The target is a bacterial EVE domain-containing protein.

Target sequence: MQVNHELPANAIEKMYTDASQRIWLVKFAPFRTSWNDIVRRGTFTLRGVRNPQARNNLASMKIDDLVLYYHSQQELAVVGIMKVTKEAYPDPTSSDTQWLTCDFRPILTLPRPVTLAEIKETPELANLPLVKQPRLAVMFMSLAEATNS

Starting minibinder sequence: MRRRFSERRRYEFEFPASASPDTLRILTRLLSVPPRDGETVRVRLRRRNGRWVLTLTVERRRQ

In silico complex, binder last:
Amino acid sequence: MQVNHELPANAIEKMYTDASQRIWLVKFAPFRTSWNDIVRRGTFTLRGVRNPQARNNLASMKIDDLVLYYHSQQELAVVGIMKVTKEAYPDPTSSDTQWLTCDFRPILTLPRPVTLAEIKETPELANLPLVKQPRLAVMFMSLAEATNS
Amino acid sequence: MRRRFSERRRYEFEFPASASPDTLRILTRLLSVPPRDGETVRVRLRRRNGRWVLTLTVERRRQ
Repeated sequence: MQVNHELPANAIEKMYTDASQRIWLVKFAPFRTSWNDIVRRGTFTLRGVRNPQARNNLASMKIDDLVLYYHSQQELAVVGIMKVTKEAYPDPTSSDTQWLTCDFRPILTLPRPVTLAEIKETPELANLPLVKQPRLAVMFMSLAEATNS
Repeated sequence: MRRRFSERRRYEFEFPASASPDTLRILTRLLSVPPRDGETVRVRLRRRNGRWVLTLTVERRRQ
């Protein structure tokens, strides 16, 4: 059996596959579903998304992508990390099939919440979409270069 | 000069080798955001057995 590590087509596929796990962020009100509720249940389904950009972000999530869970409202903090377990499907709380949800499972509770204020004070994180797009509830997280918004 | 009494917690997390560079960098920096009130946080990321291993050490100084 020969293994060829330098075939151009295989190299391209390998590079694409190797860069596949992404990180997202989901905002949710803890009085509706807290992180502790998610940990106890072992699963979470994000229902009620009615913003087209957030819906499109859900549609782009892939199995095993990481998702930061952000407590909105009075806490304003990242509290845990989930993993996507089911890719986007119609949100059962809507009769309109354009609205989507995903399923997730918890994988890590942060040892302490990391607040939005602390994130804003951290130079490498200050340009994250969490800071720059405050009204978006489902976002792709990337380290954008420092540029005009 | 005297050593402070402290409580230390250590966490270890494994990630697949396929985690994107942005994923690893965001997680590492997020988990190392400066501690509140008397805490010290250290984050270390290493390769082990073809996986990424992130170690988080949280130490809290007694007042």

All structures and binding effects described here come from computational prediction rather than measurement.

Checked in silico, Val33Phe looks like a binder upgrade. Val33, in the loop after the binder's helix, rests on target Val114 and Glu118, and its backbone hydrogen-bonds to target Arg112. Phenylalanine gives up that bond but extends the packing to target Thr122 and Leu125, so the ring probably covers a patch that valine is too short to fill. Elsewhere, binder Arg8 and Arg10 gain backbone hydrogen bonds with target Asn10 and Ala11, while binder Glu39 loses its salt bridge to target Arg112. This variant becomes the template, the design on which further substitutions are made.

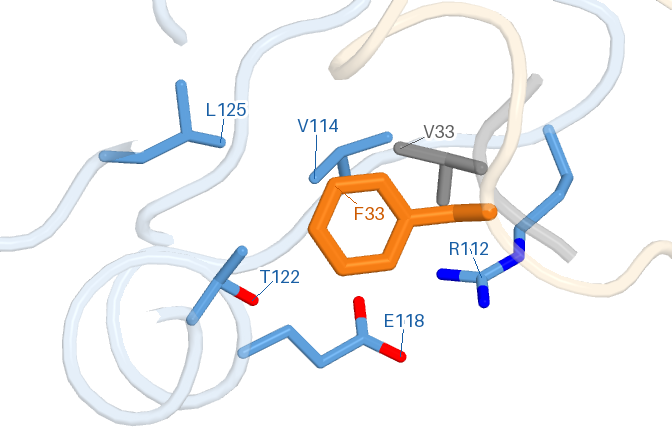
Val33Phe, with the old binder laid onto the new pose, shows the old side chain in gray, the new in orange and target Arg112, Val114, Glu118, Thr122 and Leu125 in blue. These views use one predicted model apiece and draw its polar contacts as dashes; only those that persist from model to model count as bonds in the text.

When Leu27Ile is introduced into the template, predicted binding holds steady. Leu27, in the binder's helix, lies against target Ile23, and isoleucine additionally reaches target Leu66 and Ile81. The pose shifts, trading backbone bonds to target Asn10 and Ala11 for bonds between binder Ser20 and target Gln21. Either branched hydrocarbon seems to suit this nonpolar site, and the template keeps leucine.

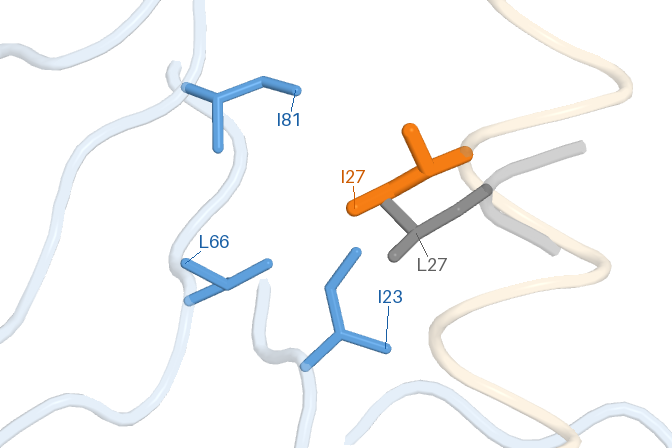
Leu27Ile is shown with target Ile23, Leu66 and Ile81.

Leu27Pro probably impairs binding severely. The model cannot place this variant on the target with confidence, so there are no new contacts to interpret. Proline lacks the amide hydrogen that a helix needs, and it likely distorts the segment that holds leucine against target Ile23. The substitution is dropped.

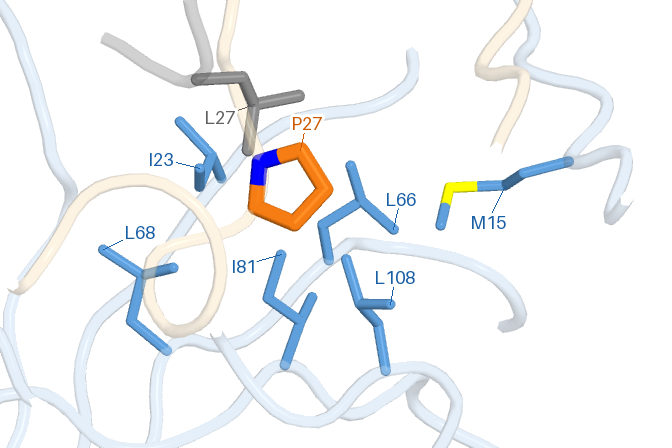
The Leu27Pro variant is laid onto the template's pose near target Ile23, Leu66, Leu68 and Ile81.

Predicted engagement of the target by the Ile26Gly variant wanes sharply. From the binder's helix, Ile26 nestles among target Ile23, Leu128, Met141, Ser142 and Leu143. Glycine only grazes target Leu125 and Leu143, and binder Asp22 also loses its hold on target Ser142 and Leu143. Removing the side chain presumably leaves a hydrophobic cavity, and glycine's flexibility may loosen the helix too. Ile26 stays.

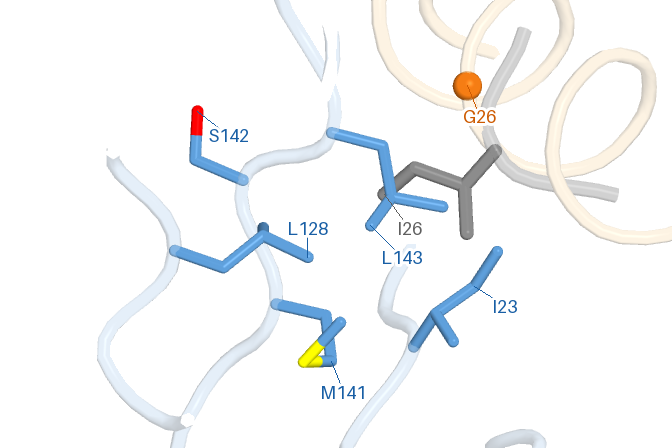
Ile26Gly is shown with target Ile23, Leu128, Met141, Ser142 and Leu143.

The computed outcome of Leu31Ser is a loss of binding. Leu31, in the binder's helix, only brushes target Leu108, Leu110 and Pro111, and serine stays in faint contact with Leu110 and Pro111. The binder's first strand also loses backbone bonds to target Ala11 and Glu13. Such light direct contacts explain little, but leucine's nonpolar bulk may help seat the helix and strand together. The template is unchanged.

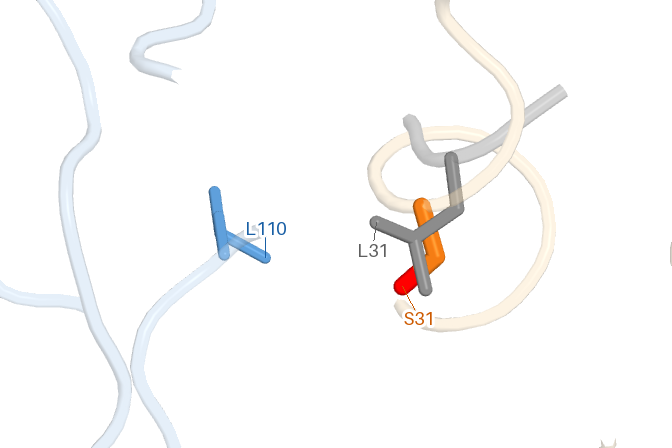
Leu31Ser is shown near target Leu110, with the old binder laid onto the new pose.

The modelled effect of Phe13Gln on binding is detrimental. Phe13 projects from the binder's first strand onto target Met15 and Leu108, whereas glutamine merely skims target Ile107. The pose moves, and the strand's backbone bonds to target Asn10 and Ala11 disappear. A polar amide is likely a poor replacement for a ring between these greasy side chains, and Phe13 is retained.

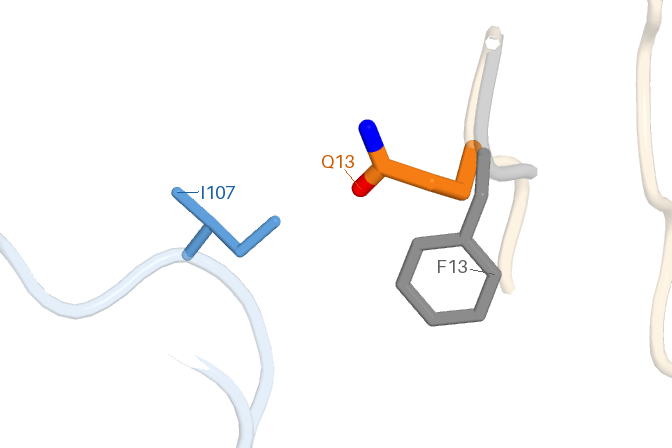
Phe13Gln is shown near target Ile107, with the old binder laid onto the new pose.

In silico, Phe15His looks like a downgrade. In the template, Phe15 of the binder's first strand leans on target Thr17. Histidine instead contacts target Gln21 and hydrogen-bonds to it, in a shifted pose that lacks the backbone bonds to target Asn10 and Ala11. The new bond apparently does not repay the loss of a larger, more hydrophobic ring, so the variant is set aside.

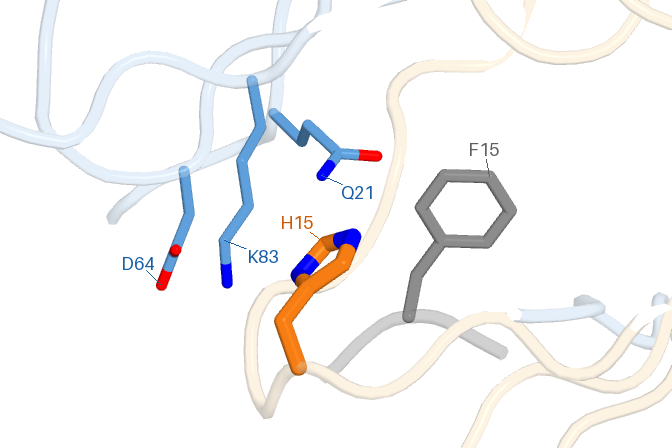
Phe15His is shown with target Gln21, Asp64 and Lys83, with the old binder laid onto the new pose.

With Phe33Ala in the template, predicted binding declines steeply. Alanine in this binder loop touches target Arg112 but abandons the patch formed by target Val114, Glu118, Thr122 and Leu125. Backbone bonds to target Asn10 and Ala11 are lost as well. The result supports the idea that the patch needs a large side chain to cover it, and Phe33 stays.

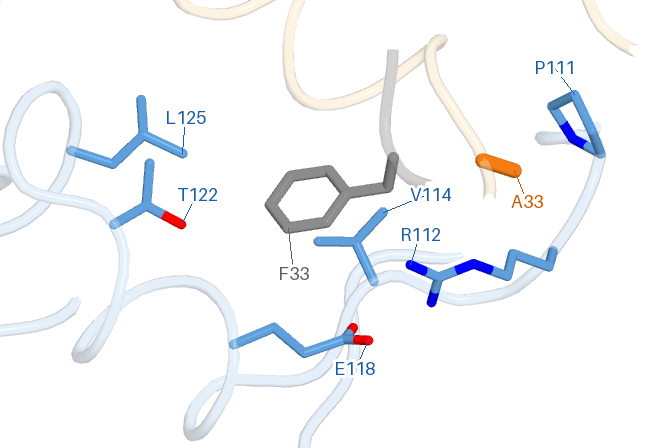
Phe33Ala is shown with target Arg112, Val114, Glu118, Thr122 and Leu125.

Phe33Lys probably weakens binding. Lysine is long enough to lie along target Val114 and Glu118, and it forms hydrogen bonds to target Thr122, the backbone of target Glu118 and, through its own backbone, target Arg112. It misses target Leu125, however. Its reach may explain why it fares less badly than alanine, but these polar bonds do not seem to match a broad nonpolar face. The template keeps phenylalanine.

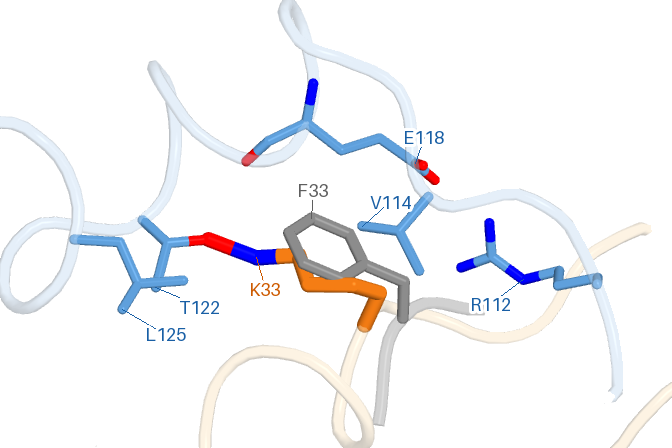
Phe33Lys is shown with target Arg112, Val114, Glu118, Thr122 and Leu125.

Modelled engagement by the Glu12Pro variant weakens. Glu12, in the binder's first strand, touches target Ile12 and pairs backbone to backbone with target Glu13 and Met15. Proline makes no lasting contact with the target, and the pose shifts as neighboring strand bonds give way. Because proline cannot donate a backbone hydrogen bond, the loss more likely reflects broken strand pairing than the missing charge. It is not carried forward.

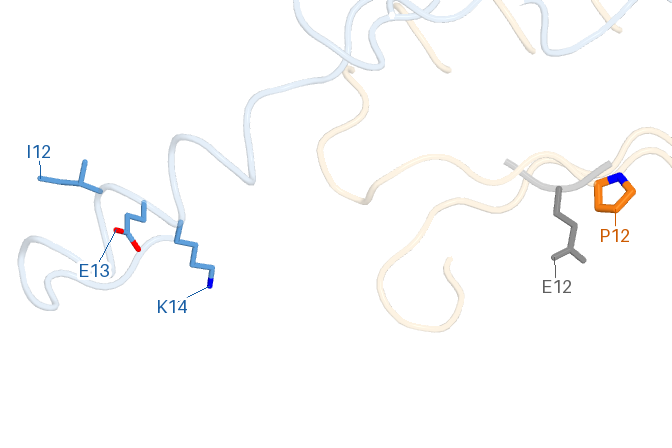
Glu12Pro is shown with target Ile12, Glu13 and Lys14.

The predicted outcome of Phe13Glu is weaker binding. Like glutamine at this binder position, glutamate leaves target Met15 and Leu108, comes only faintly into contact with target Ile107, and shifts the pose. Since a neutral and a charged side chain behave alike, losing the hydrophobic ring is the probable common cause. Phe13 remains.

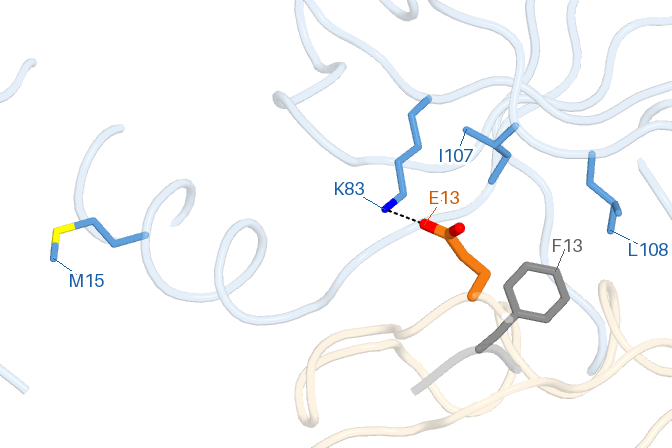
Phe13Glu is shown with target Met15, Lys83, Ile107 and Leu108.

The computed effect of Pro34His on binding is neutral. This binder loop residue hydrogen-bonds to target Arg112 through its backbone, and histidine preserves the bond. A main-chain contact can survive a change of side chain, which probably accounts for the tolerance. With nothing gained, the template keeps proline.

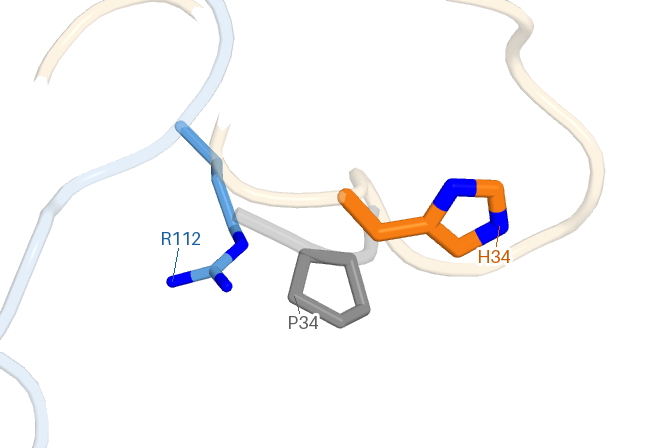
Pro34His is shown with target Arg112.

Checked computationally, Ser18His looks like a wash. Ser18, in the loop leading to the binder's helix, has only a glancing contact with target Ala19, and histidine has an equally light one with target Gln21. Nearby contacts rearrange a little, but the position seems too peripheral for either side chain to matter much. Ser18 stays.

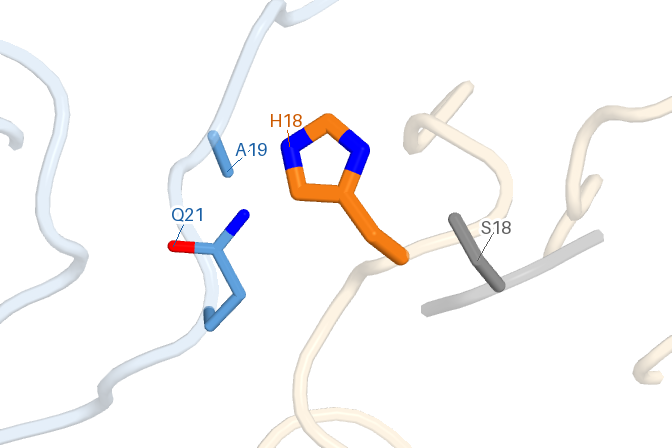
Ser18His is shown with target Ala19 and Gln21.

When Leu31Ala enters the template, modelled binding declines. Of leucine's light contacts with target Leu108, Leu110 and Pro111, alanine keeps only the one with Pro111. The pose shifts, and backbone bonds to target Asn10 and Ala11 are lost. Alanine is nonpolar and favors helices, yet it suffers as serine does, which suggests that size matters at this binder position. Leu31 is retained.

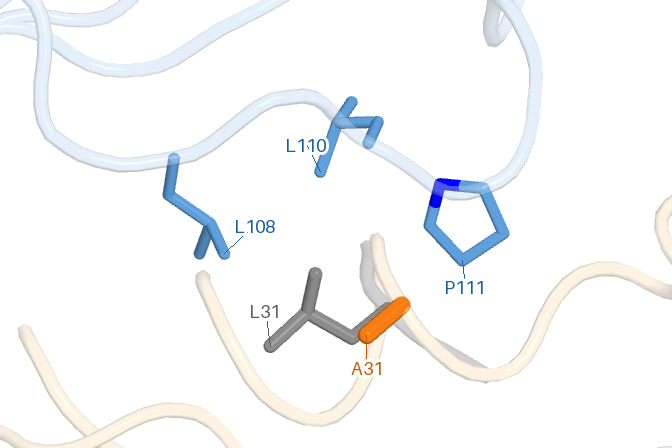
Leu31Ala is shown with target Leu108, Leu110 and Pro111.

Leu27Glu probably damages binding badly, and the variant yields no reliable docked structure. Glutamate is compatible with a helix, but here it would bring a charge to the nonpolar surface around target Ile23, Leu66 and Ile81. The cost of stripping water from that carboxylate is a plausible cause, consistent with the tolerance for isoleucine. The substitution is discarded.

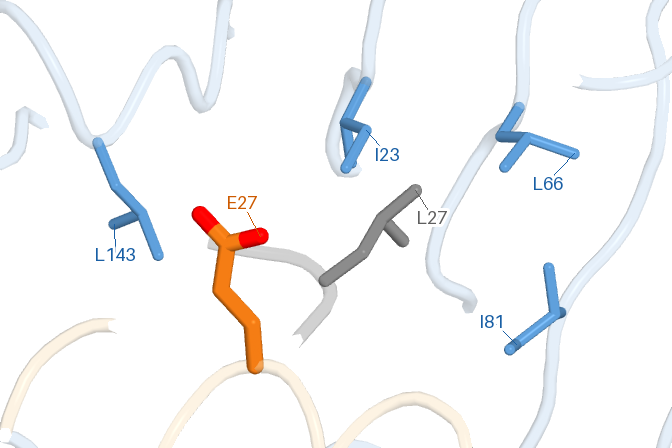
Leu27Glu is shown with target Ile23, Leu66, Ile81 and Leu143.

Computed engagement by the Asp22Tyr variant falls markedly. Near the start of the binder's helix, Asp22 hydrogen-bonds to target Ser142 and the backbone of target Leu143. Tyrosine still touches both residues but makes neither bond, and binder Arg25 and Ile26 lose contact with target Leu143 and Ile23, respectively. The site appears to need a compact hydrogen-bond acceptor, and the bulky ring may disturb the helix's seating. Asp22 stays.

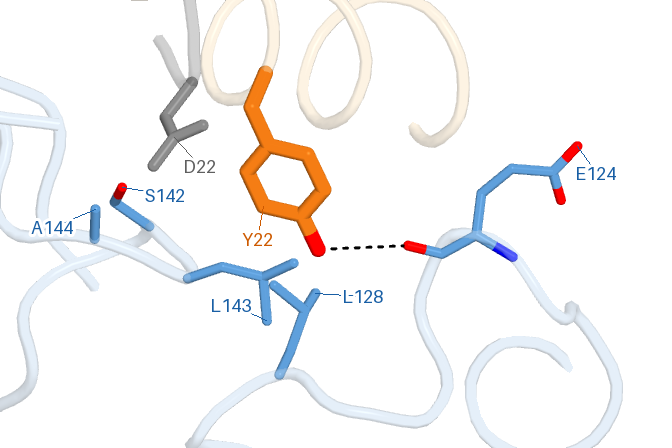
Asp22Tyr is shown with target Glu124, Leu128, Ser142, Leu143 and Ala144.

The modelled outcome of Phe33Asp is a large loss of binding. Aspartate forms a salt bridge with target Arg112 but leaves target Val114, Glu118, Thr122 and Leu125 uncovered. Like alanine, it is probably too short for this patch, and its charge may also be unwelcome near target Glu118. The binder keeps Phe33.

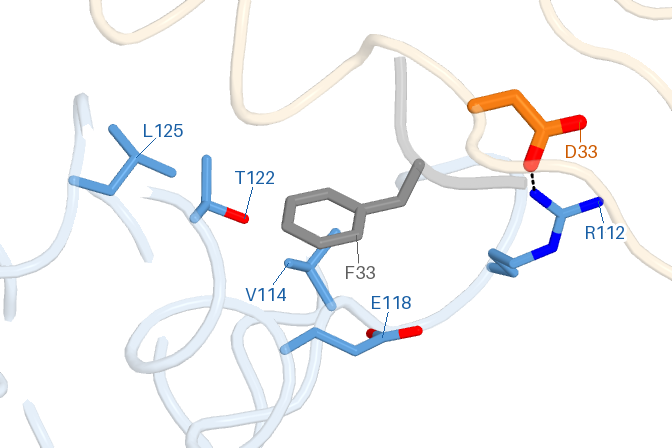
Phe33Asp is shown with target Arg112, Val114, Glu118, Thr122 and Leu125.

The predicted effect of Arg29Thr on binding is neutral. Arg29, in the binder's helix, lies along target Thr122, Glu124 and Leu125 and forms a salt bridge with Glu124. Threonine hydrogen-bonds to that glutamate and still touches the leucine, while binder Arg25, a helical turn away, takes over the salt bridge. This handover may be why the change costs so little. The template keeps Arg29.

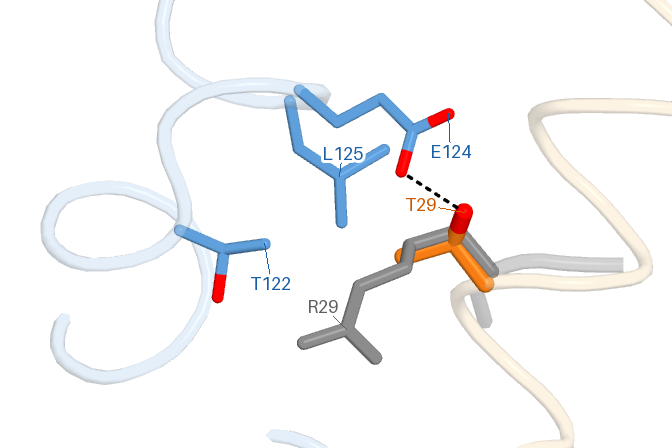
Arg29Thr is shown with target Thr122, Glu124 and Leu125.

Checked in silico, Thr23Gln looks like an upgrade. In the template, Thr23 of the binder's helix simply rests on target Ile23. Glutamine extends to target Arg22, Phe140 and Met141 as well, and hydrogen-bonds to the backbones of target Ile23 and Met141. Its length and terminal amide probably let it bridge these stretches of main chain, outweighing lost contacts with target Asn10, Thr17 and Ala19. This variant becomes the template.

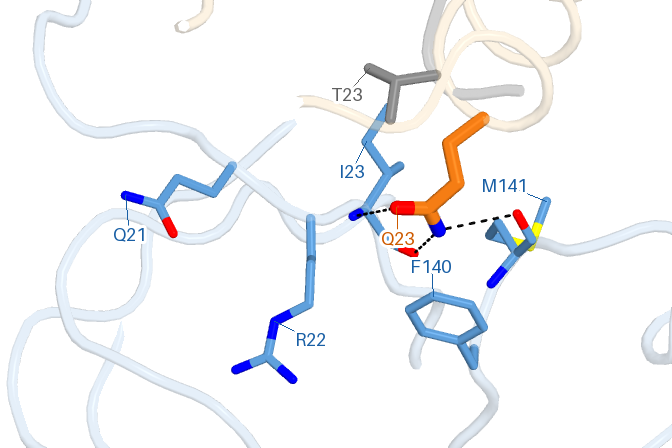
Thr23Gln is shown with target Gln21, Arg22, Ile23, Phe140 and Met141.

The best design overall combines Val33Phe and Thr23Gln. It is predicted to bind far better than the starting minibinder, and its interface is modelled with confidence.

Final sequence: MRRRFSERRRYEFEFPASASPDQLRILTRLLSFPPRDGETVRVRLRRRNGRWVLTLTVERRRQ

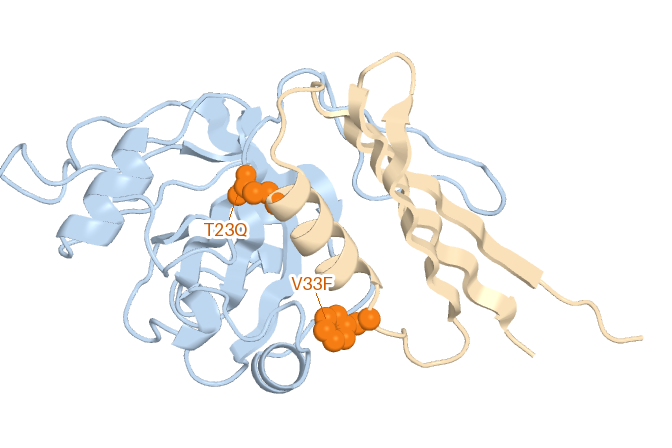
The final complex shows the target in pale blue, the binder in pale orange and the side chains that differ from the start as orange spheres.

Against this target, the predictions favor a helix with a hydrophobic face, flanked by a strand and a loop. In the helix, binder Ile26 fills the site around target Leu128, Met141 and Leu143, and position 27 takes leucine or isoleucine against target Ile23. Binder Leu30, never varied, sits on target Ile119 and Leu125, and position 31 does better with leucine than with a small residue. In the loop, binder position 33 favors a large aromatic side chain over target Val114, Glu118, Thr122 and Leu125. The first strand does best with phenylalanine at binder positions 13 and 15, and with a backbone at position 12 that can pair with target Met15.

The favored polar residues are binder Gln23, which reaches the main chain of target Ile23 and Met141, and binder Asp22, although its hydrogen bonds to target Ser142 and Leu143 are not seen in the final model. Binder positions 18, 29 and 34 each tolerate the replacement tried. The predictions argue against proline in the helix or paired strand, a bulky ring at binder position 22, and small, polar or charged replacements for the hydrophobic anchors, even when these bring a new hydrogen bond or salt bridge.